Client: My target is a TfoX N-terminal domain-containing protein from Bacillaceae: MEGTIERFESLRTELINHYEATKGSIFGHKGLKVQGKVFVFYNEPNIVVKLKSDDVVRALKLNGAKNFDPMGGKPMREWVEIPYGDHQQWFEYSLKGMAYVKSLLKK

My starting binder is this nanobody: QVQLQESGGGLVQAGGSLRLSCTASGRTSSINLMGWFRQAPGKEREFVATVELDTGEEDYADSVKGRFTISRDNAKNTVYLQMNSLKPEDTAVYYCAARALVDIVLRKFEVYWGQGTQVTVSS

Co-folded model of the target and the binder:
């Protein structure tokens, strides 16, 4: 039976092998970056994805989803934790995060 | 353990500037996020600014954006808060905070707090 970390590693492998993601880290967590910017990271048992505002609103409607709050005082508005119970949504939201982060990079 | 010591607080007239410093000591190598919170009398502690130490990503409360700047000197294990265009409503005790990985196997993080430094902005 596939566990939470195994599900994340499958996601990581897919995004690295078939999309333009590479390994990265942020907030002390392992994650993925695109063009040098982290767009998703693993915070057991959740993934945490950087999303544009309308995707944040939609992601927060998922059961158990919440904004990442690393210091316990102000949730980070663009970082959404998506729990393992919604793991079928992890790939789609990771792609949304990748697209958002790419859109913030100017040439 | 991580210890944090704030300095640079004081009394300043509205429109003035102050620069706060926070020096971390102890087990500083595991710190991944540092920042500032503040608490005015009779109010709850509120977020001011943070800097993420792997990427340099900064975050600010809306009430201070454009006026306050957070920065870090890695060699000194120190973060700074440059506060410009100060207003009476910025009056508070300012606390430094640091988030550190304390157990790599269990992936546990803790937040450490300084003692606070008073900032008073007169009208």
């Amino acid at each position: 039976m596939e566990g939470t970390i195994e599900r994340f590693e499958s996601l990581r492998t897919e995004l690295i092998n078939h999309y333009e993601a590479t390994k990265g880290s942020i907030f002390g967590h392992k994650g993925l970056k695109v063009q040098g910017k982290v767009f998703v990271f693993y915070n057991e048992p959740n993934i945490v994805v950087k999303l544009k505002s309308d995707d944040v609103v939609r992601a927060l409607k998922l059961n158990g989803a919440k904004n990442f709050d690393p210091m316990g005082g102000k949730p980070m508005r663009e970082w959404v934790e998506i729990p393992y119970g919604d793991h079928q949504q992890w790939f789609e939201y990771s792609l949304k995060g990748m697209a958002y982060v790419k859109s913030l990079l100017k040439k | 353990q991580v210890q944090l010591q704030e300095s640079g607080g004081g009394l300043v007239q509205a429109g003035g500037s102050l620069r706060l410093s926070c020096t971390a000591s102890g087990r500083t190598s595991s710190i991944n996020l540092m920042g500032w919170f503040r608490q005015a009398p009779g109010k709850e502690r509120e977020f001011v600014a943070t800097v993420e130490l792997d990427t340099g990503e900064e975050d600010y409360a809306d009430s201070v954006k454009g006026r306050f700047t957070i920065s870090r000197d890695n060699a000194k294990n120190t973060v700074y808060l440059q506060m410009n265009s100060l207003k009476p409503e910025d009056t508070a005790v300012y606390y430094c905070a640091a988030r550190a990985l304390v157990d790599i196997v269990l992936r546990k993080f803790e937040v450490y707090w300084g003692q606070g430094t008073q900032v008073t902005v007169s009208s």

Where do they meet?

Consultant: The site includes a stretch of target strand and loop from S25 to H29, loop residues such as P70, M71, K74 and R77, and strand residues such as K50 and W79. Numbering is sequential along each chain, with no antibody scheme. Every structure and binding outcome here is predicted from modeled complexes rather than measured.

In the nanobody's CDR1, N32 and L33 rest on target F27. In CDR2, E52 and T55 meet target I26. Target M71 is surrounded by binder L33, framework F37, and A97, R99 and V111 of CDR3. Binder framework residue D62 forms a salt bridge with target R77.

Client: Can you tell me whether E52->D/E57->Y in the binder damages the interface?

Consultant: No, it is predicted to benefit binding. Both mutations are in CDR2. The shorter D52 keeps the packing on target I26 and F27 and the hydrogen bond to the F27 backbone. Position 57 gives up a salt bridge with target K50, while its new ring lies against target I26, F27 and W79 and hydrogen bonds to W79. Binder T50 also gains contact with target M71. Covering that hydrophobic patch plausibly helps, though neither mutation can be credited alone. This design becomes the incumbent, the best so far and the base for further mutations.

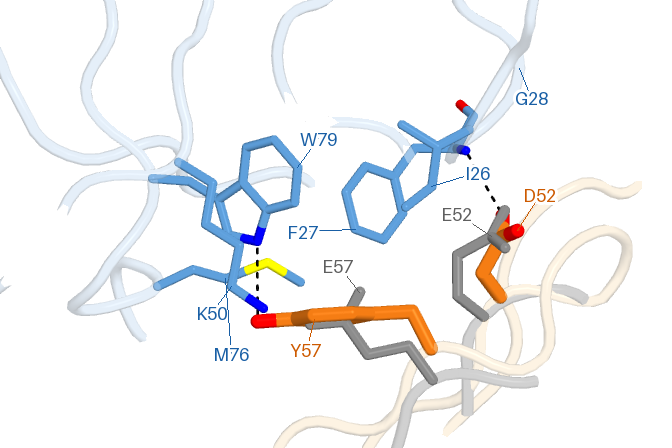
E52->D/E57->Y near target I26, F27, K50 and W79, with old side chains gray, new ones orange and target residues blue. In every panel, a dashed line is a polar contact in that particular model; the text follows the consensus of the predictions, so the two can differ.

Client: Would D52->Y compromise the binder's hold on the target?

Consultant: Yes, the predicted hold is far weaker. D52 fits against target I26 and F27 and bonds to the backbone there. The tyrosine design has no reliable pose, so I can only infer that the ring is a poor substitute for a compact hydrogen bond acceptor.

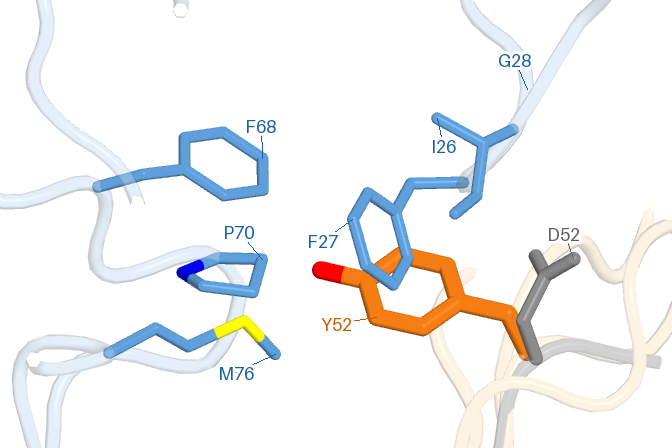
D52->Y laid onto the incumbent's pose, near target I26, F27 and F68.

Client: Does L33->S weaken binding?

Consultant: Yes, predicted binding drops sharply. In CDR1, L33 spans target F27, P70 and M71, linking two loops of the site. Serine gives no dependable pose, probably because it is too small and polar to cover those nonpolar side chains.

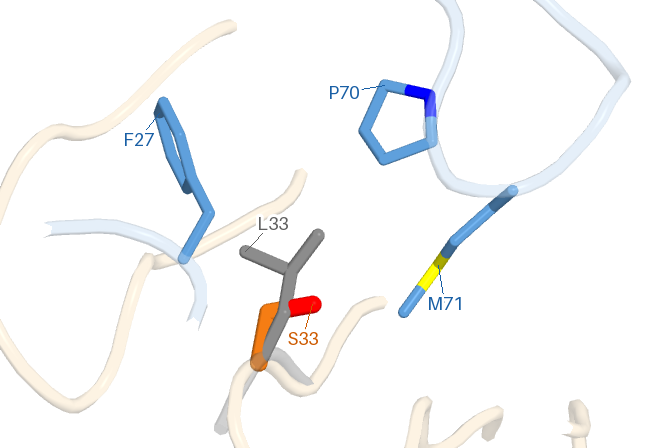
L33->S superimposed on the incumbent's pose, with target F27, P70 and M71.

Client: Does R107->Y/F109->L leave binding unchanged?

Consultant: No, computed binding goes down a long way. In CDR3, R107 sits near the like charge of target K30, and tyrosine replaces that with a hydrogen bond to the target G28 backbone. But F109 rests on target G28 and H29, whereas leucine only grazes H29. Binder N32 also loses target F27, and binder T50 loses target M71. The lost packing may outweigh the new bond, but the two mutations' effects aren't separated here.

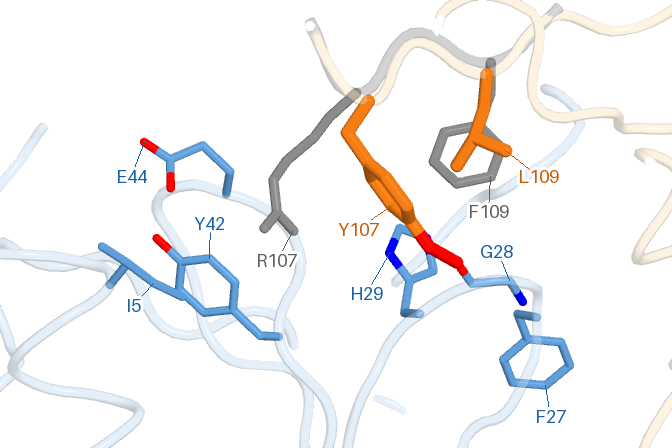
R107->Y/F109->L beside target F27, G28 and H29.

Client: Does T50->S impair binding?

Consultant: Yes, modeled binding is badly impaired. T50 in CDR2 touches target M71, and the serine design cannot be placed with confidence. Serine keeps the hydroxyl but lacks the methyl group, which suggests that the methyl supports packing or the local shape of the binder.

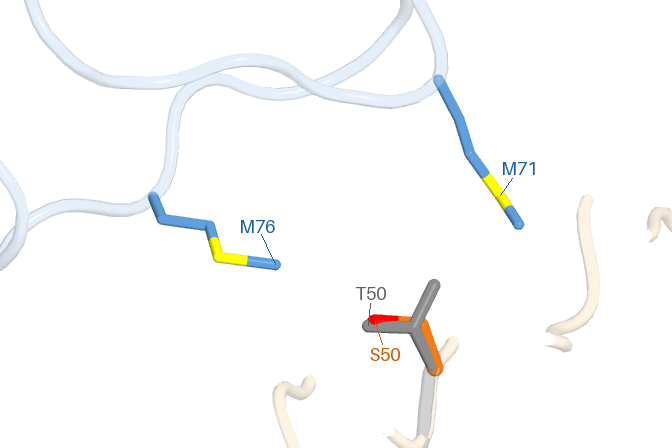
T50->S laid onto the incumbent's pose, near target M71 and M76.

Client: Is the effect of D59->G on affinity positive, negative, or null?

Consultant: Strongly negative, by prediction. D59 in CDR2 only brushes target K74 and M76. Glycine makes no lasting contact, and binder T50 slips off target M71. Those small changes don't explain so large a drop; glycine might loosen the binder's backbone.

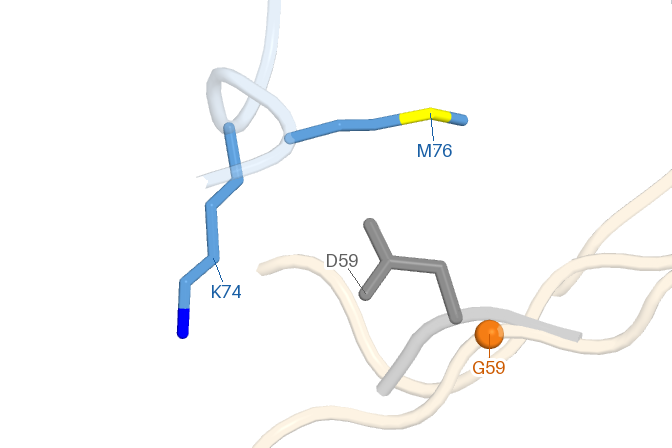
D59->G beside target K74 and M76.

Client: Can you tell me whether G35->W/Y57->R damages the interface?

Consultant: Yes, binding is expected to suffer greatly, and no trustworthy pose emerges. G35 in CDR1 lies just within reach of target M71, where tryptophan may not fit. Arginine at 57 removes the ring that covers target I26, F27 and W79, and could bring a positive charge near target K50. Either mutation, or both, could be responsible.

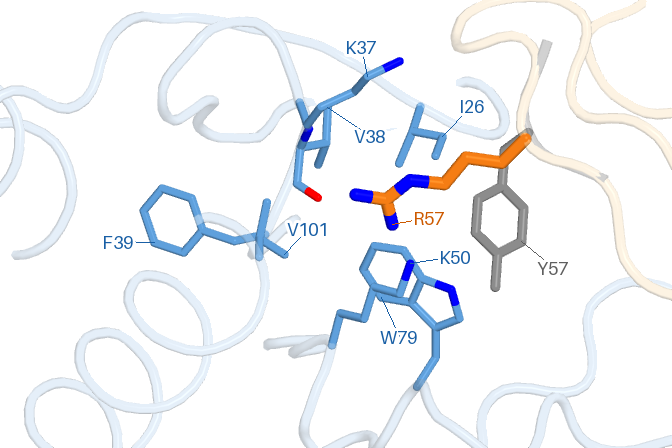
Y57->R superimposed on the incumbent's pose, with target I26, K37, K50 and W79.

Client: Would T55->M compromise the hold?

Consultant: Yes, the modeled hold is weaker. T55 in CDR2 touches target I26, and methionine extends that to target K33 and V38. Nearby, binder D54 gains contact with target I26 and a bond to the G28 backbone, but loses its hydrogen bond to target S25. Binder F109 also comes off target G28. The longer side chain seems to disturb its neighbors more than its added contacts repay.

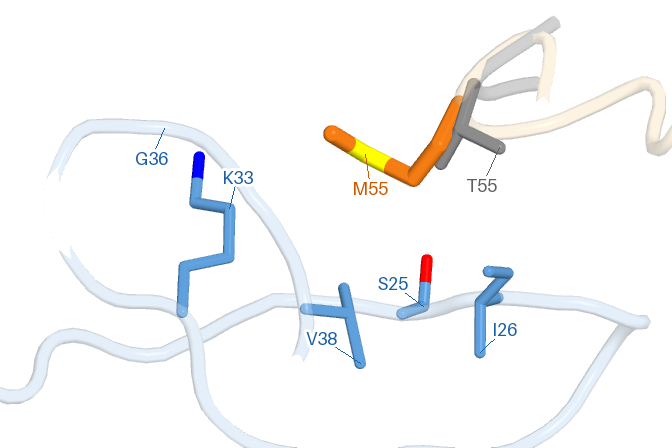
T55->M among target S25, I26, K33 and V38.

Client: Does R107->W weaken binding?

Consultant: Yes, it is predicted to. Tryptophan removes this CDR3 position's charge from the vicinity of target K30, but makes only glancing contact with target G28. Both designs with an aromatic residue here fall behind, so arginine may be more useful than its neighboring charge suggests. The contacts don't show why.

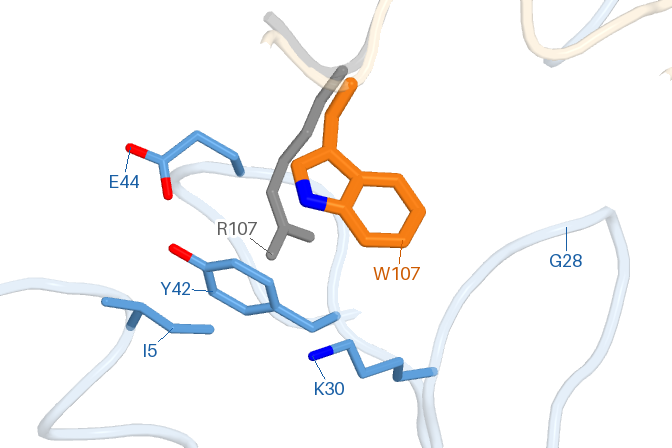
R107->W near target G28, K30, Y42 and E44.

Client: Does G35->K leave binding unchanged?

Consultant: No, predicted binding falls steeply. Glycine lightly touches target M71, and lysine leaves the pose unresolved. As with tryptophan at this position, crowding is a reasonable guess, and lysine would also put a charge in largely nonpolar surroundings.

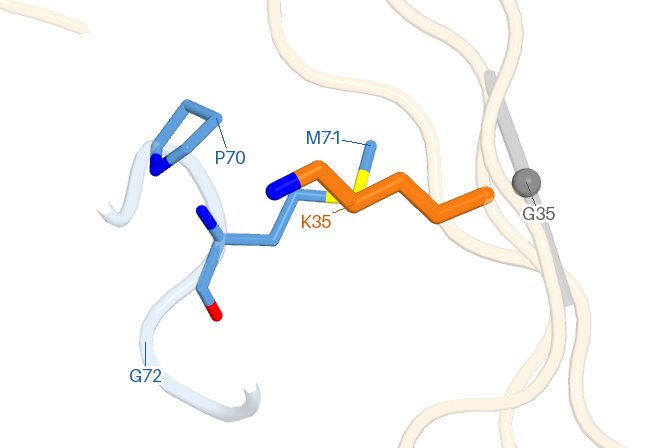
G35->K laid onto the incumbent's pose, by target P70, M71 and G72.

Client: Does N32->G impair binding?

Consultant: No, computed binding is left about intact. N32 in CDR1 lies against target F27 and G28, while glycine hardly reaches them, and binder T50 loses its contact with target M71. Neither the asparagine side chain nor that T50 contact appears essential. With no clear gain, the incumbent keeps N32.

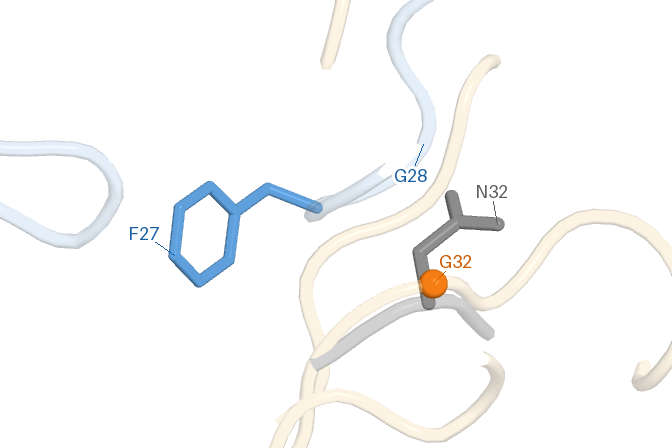
N32->G beside target F27 and G28.

Client: Is the effect of D52->I/F109->Y on affinity positive, negative, or null?

Consultant: Negative, by a large predicted margin, and without a reliable pose. Isoleucine's side chain cannot reproduce the hydrogen bond from D52 to the target F27 backbone. Tyrosine adds a hydroxyl to the CDR3 ring that meets target G28 and H29. The lost bond is a plausible cause, but this pair cannot establish it.

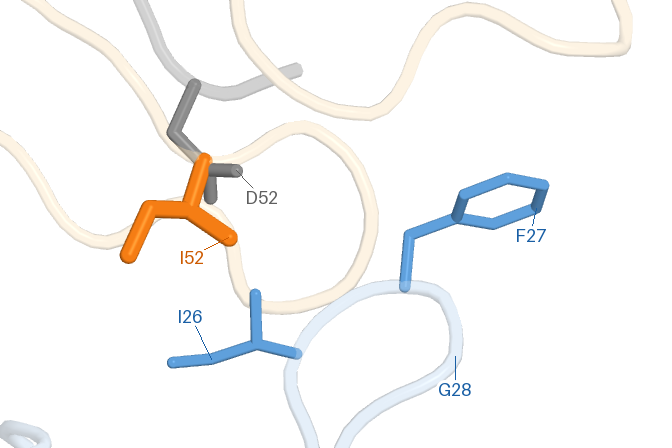
D52->I with target I26, F27 and G28.

Client: Can you tell me whether D52->L damages the interface?

Consultant: Yes, modeled binding suffers severely, and the binder's placement becomes uncertain. Leucine branches much as aspartate does and might seem suited to target I26 and F27. It cannot accept the backbone hydrogen bond, however, which suggests that polar chemistry matters at this CDR2 position.

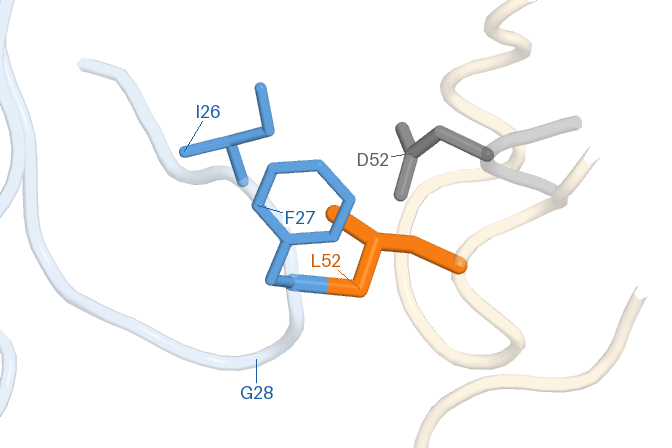
D52->L next to target I26, F27 and G28.

Client: Would D54->S compromise the hold?

Consultant: Yes, the expected hold is much weaker. D54 in CDR2 hydrogen bonds to target S25. Serine can form such bonds too, but it is shorter and uncharged, and this design has no convincing pose. The carboxylate's reach or charge probably matters.

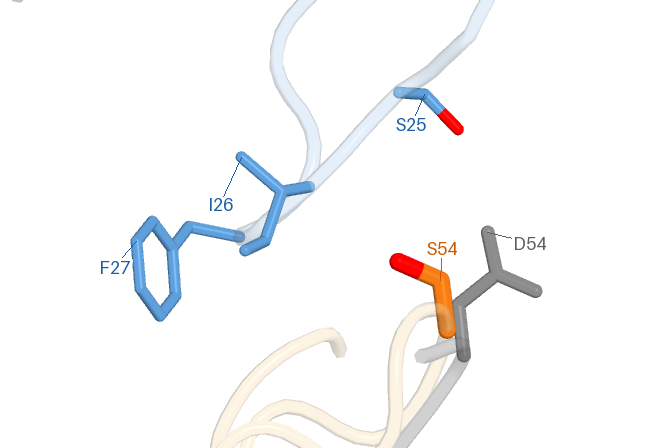
D54->S superimposed on the incumbent's pose, near target S25, I26 and F27.

Client: Does A98->G weaken binding?

Consultant: No, predicted binding looks essentially unaffected. Alanine and glycine at this CDR3 position both just skim target M71, so the methyl group seems to contribute little. Binder T50 again loses contact with target M71 at no evident cost. The incumbent keeps A98.

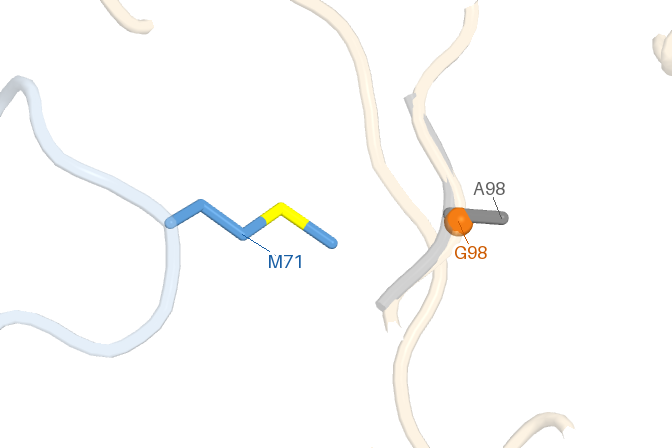
A98->G beside target M71.

Client: Does L33->G leave binding unchanged?

Consultant: No, computed binding goes far down. Glycine removes the whole side chain that bridges target F27, P70 and M71, and no dependable pose remains. Together with the serine result, this points to a need for hydrophobic bulk here in CDR1.

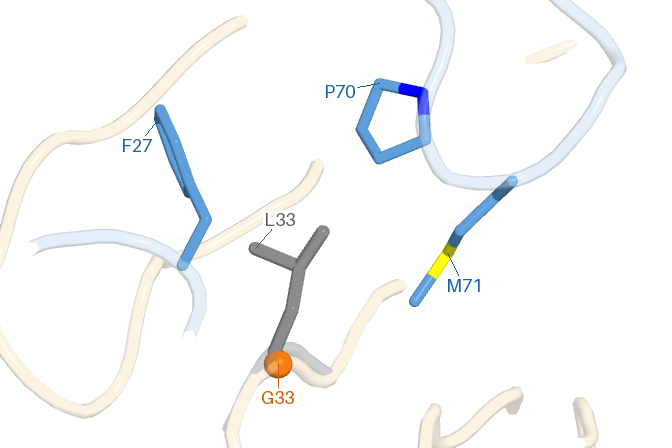
L33->G laid onto the incumbent's pose, with target F27, P70 and M71.

Client: Does D52->S impair binding?

Consultant: Yes, predicted binding is heavily impaired, with no settled pose. Serine is small and polar, yet it may not reach the target F27 backbone as aspartate does. Glutamate and aspartate both make that bond, while every other residue tried here fares poorly, so I infer a preference for a carboxylate.

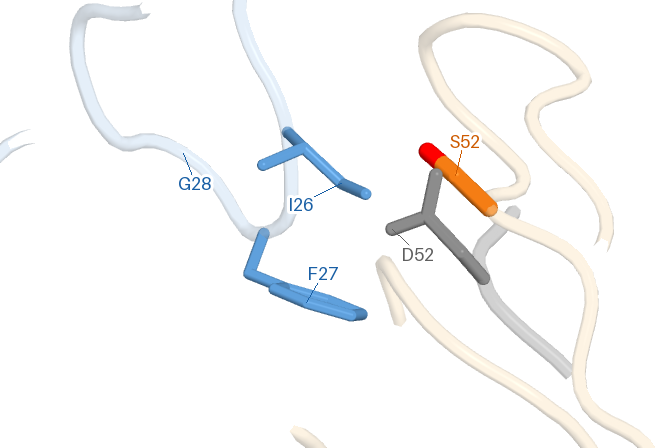
D52->S near target I26, F27 and G28.

Client: Is the effect of V111->I on affinity positive, negative, or null?

Consultant: Positive, according to the prediction. Both side chains sit against target M71 from CDR3, and no new partner appears. Isoleucine keeps valine's branching and adds a carbon, which may fill the space around the methionine more snugly. The new incumbent carries I111 along with D52 and Y57.

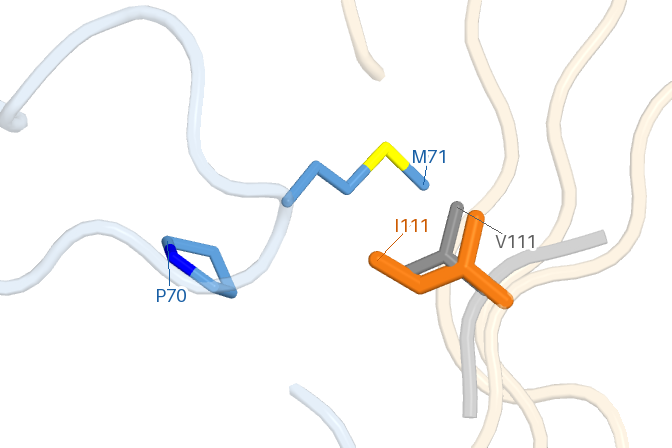
V111->I beside target P70 and M71.

Client: Can you tell me whether T55->D damages the interface?

Consultant: No, binding is predicted to benefit. Like threonine, aspartate touches target I26, but it also lies against target K37 and V38. It forms a salt bridge with that lysine, bonds to it through its own backbone, and hydrogen bonds to the target V38 backbone.

Binder Y57 gains contact with target K50 and M76, and its hydrogen bond moves from target W79 to E78. Binder T50 no longer packs against target M71, nor binder D52 against target F27. A short acid seems to suit this lysine and the adjacent backbone better than threonine or methionine does. This design becomes the incumbent.

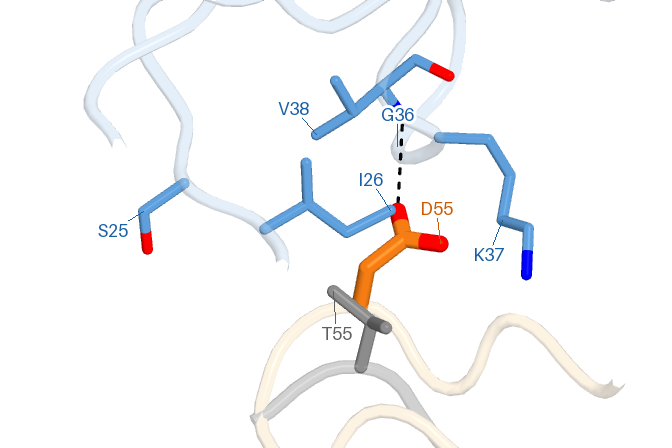
T55->D among target I26, G36, K37 and V38.

Client: Which design is best overall?

Consultant: The one carrying E52->D/T55->D/E57->Y/V111->I. Its predicted binding is far better than the starting nanobody's, and its interface is modeled with confidence. Its sequence is: QVQLQESGGGLVQAGGSLRLSCTASGRTSSINLMGWFRQAPGKEREFVATVDLDDGYEDYADSVKGRFTISRDNAKNTVYLQMNSLKPEDTAVYYCAARALVDIVLRKFEIYWGQGTQVTVSS

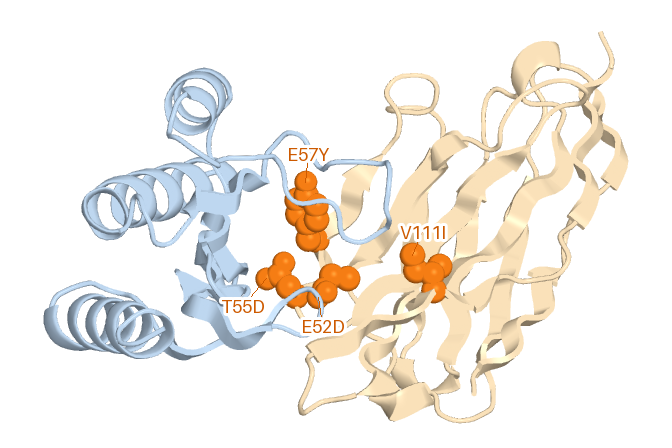
The whole final complex, with the target pale blue, the binder pale orange and side chains that differ from the start as orange spheres.

Client: What does this target want from a binder?

Consultant: The predictions favor short acidic side chains in CDR2: D52 for the target F27 backbone, D54 for target S25, and D55 for target K37 and the V38 backbone. Beside them, binder Y57 covers target I26, F27 and W79, although its benefit is only seen together with D52.

Around target M71, they favor closely fitting hydrophobic residues, with binder L33 bridging to target F27 and isoleucine preferred over valine at 111. The best design also retains binder F37 and R99 at that methionine, F109 against target G28 and H29, and D62 paired with target R77, though none of these is tested alone.

On the binder, the predictions argue against removing the acids at 52 and 54, shrinking L33, or putting a large residue at 35, methionine at 55 or tryptophan at 107. They also favor keeping T50 and D59, for reasons the contacts leave unclear. Binder positions 32 and 98 tolerate glycine, but gain nothing from it.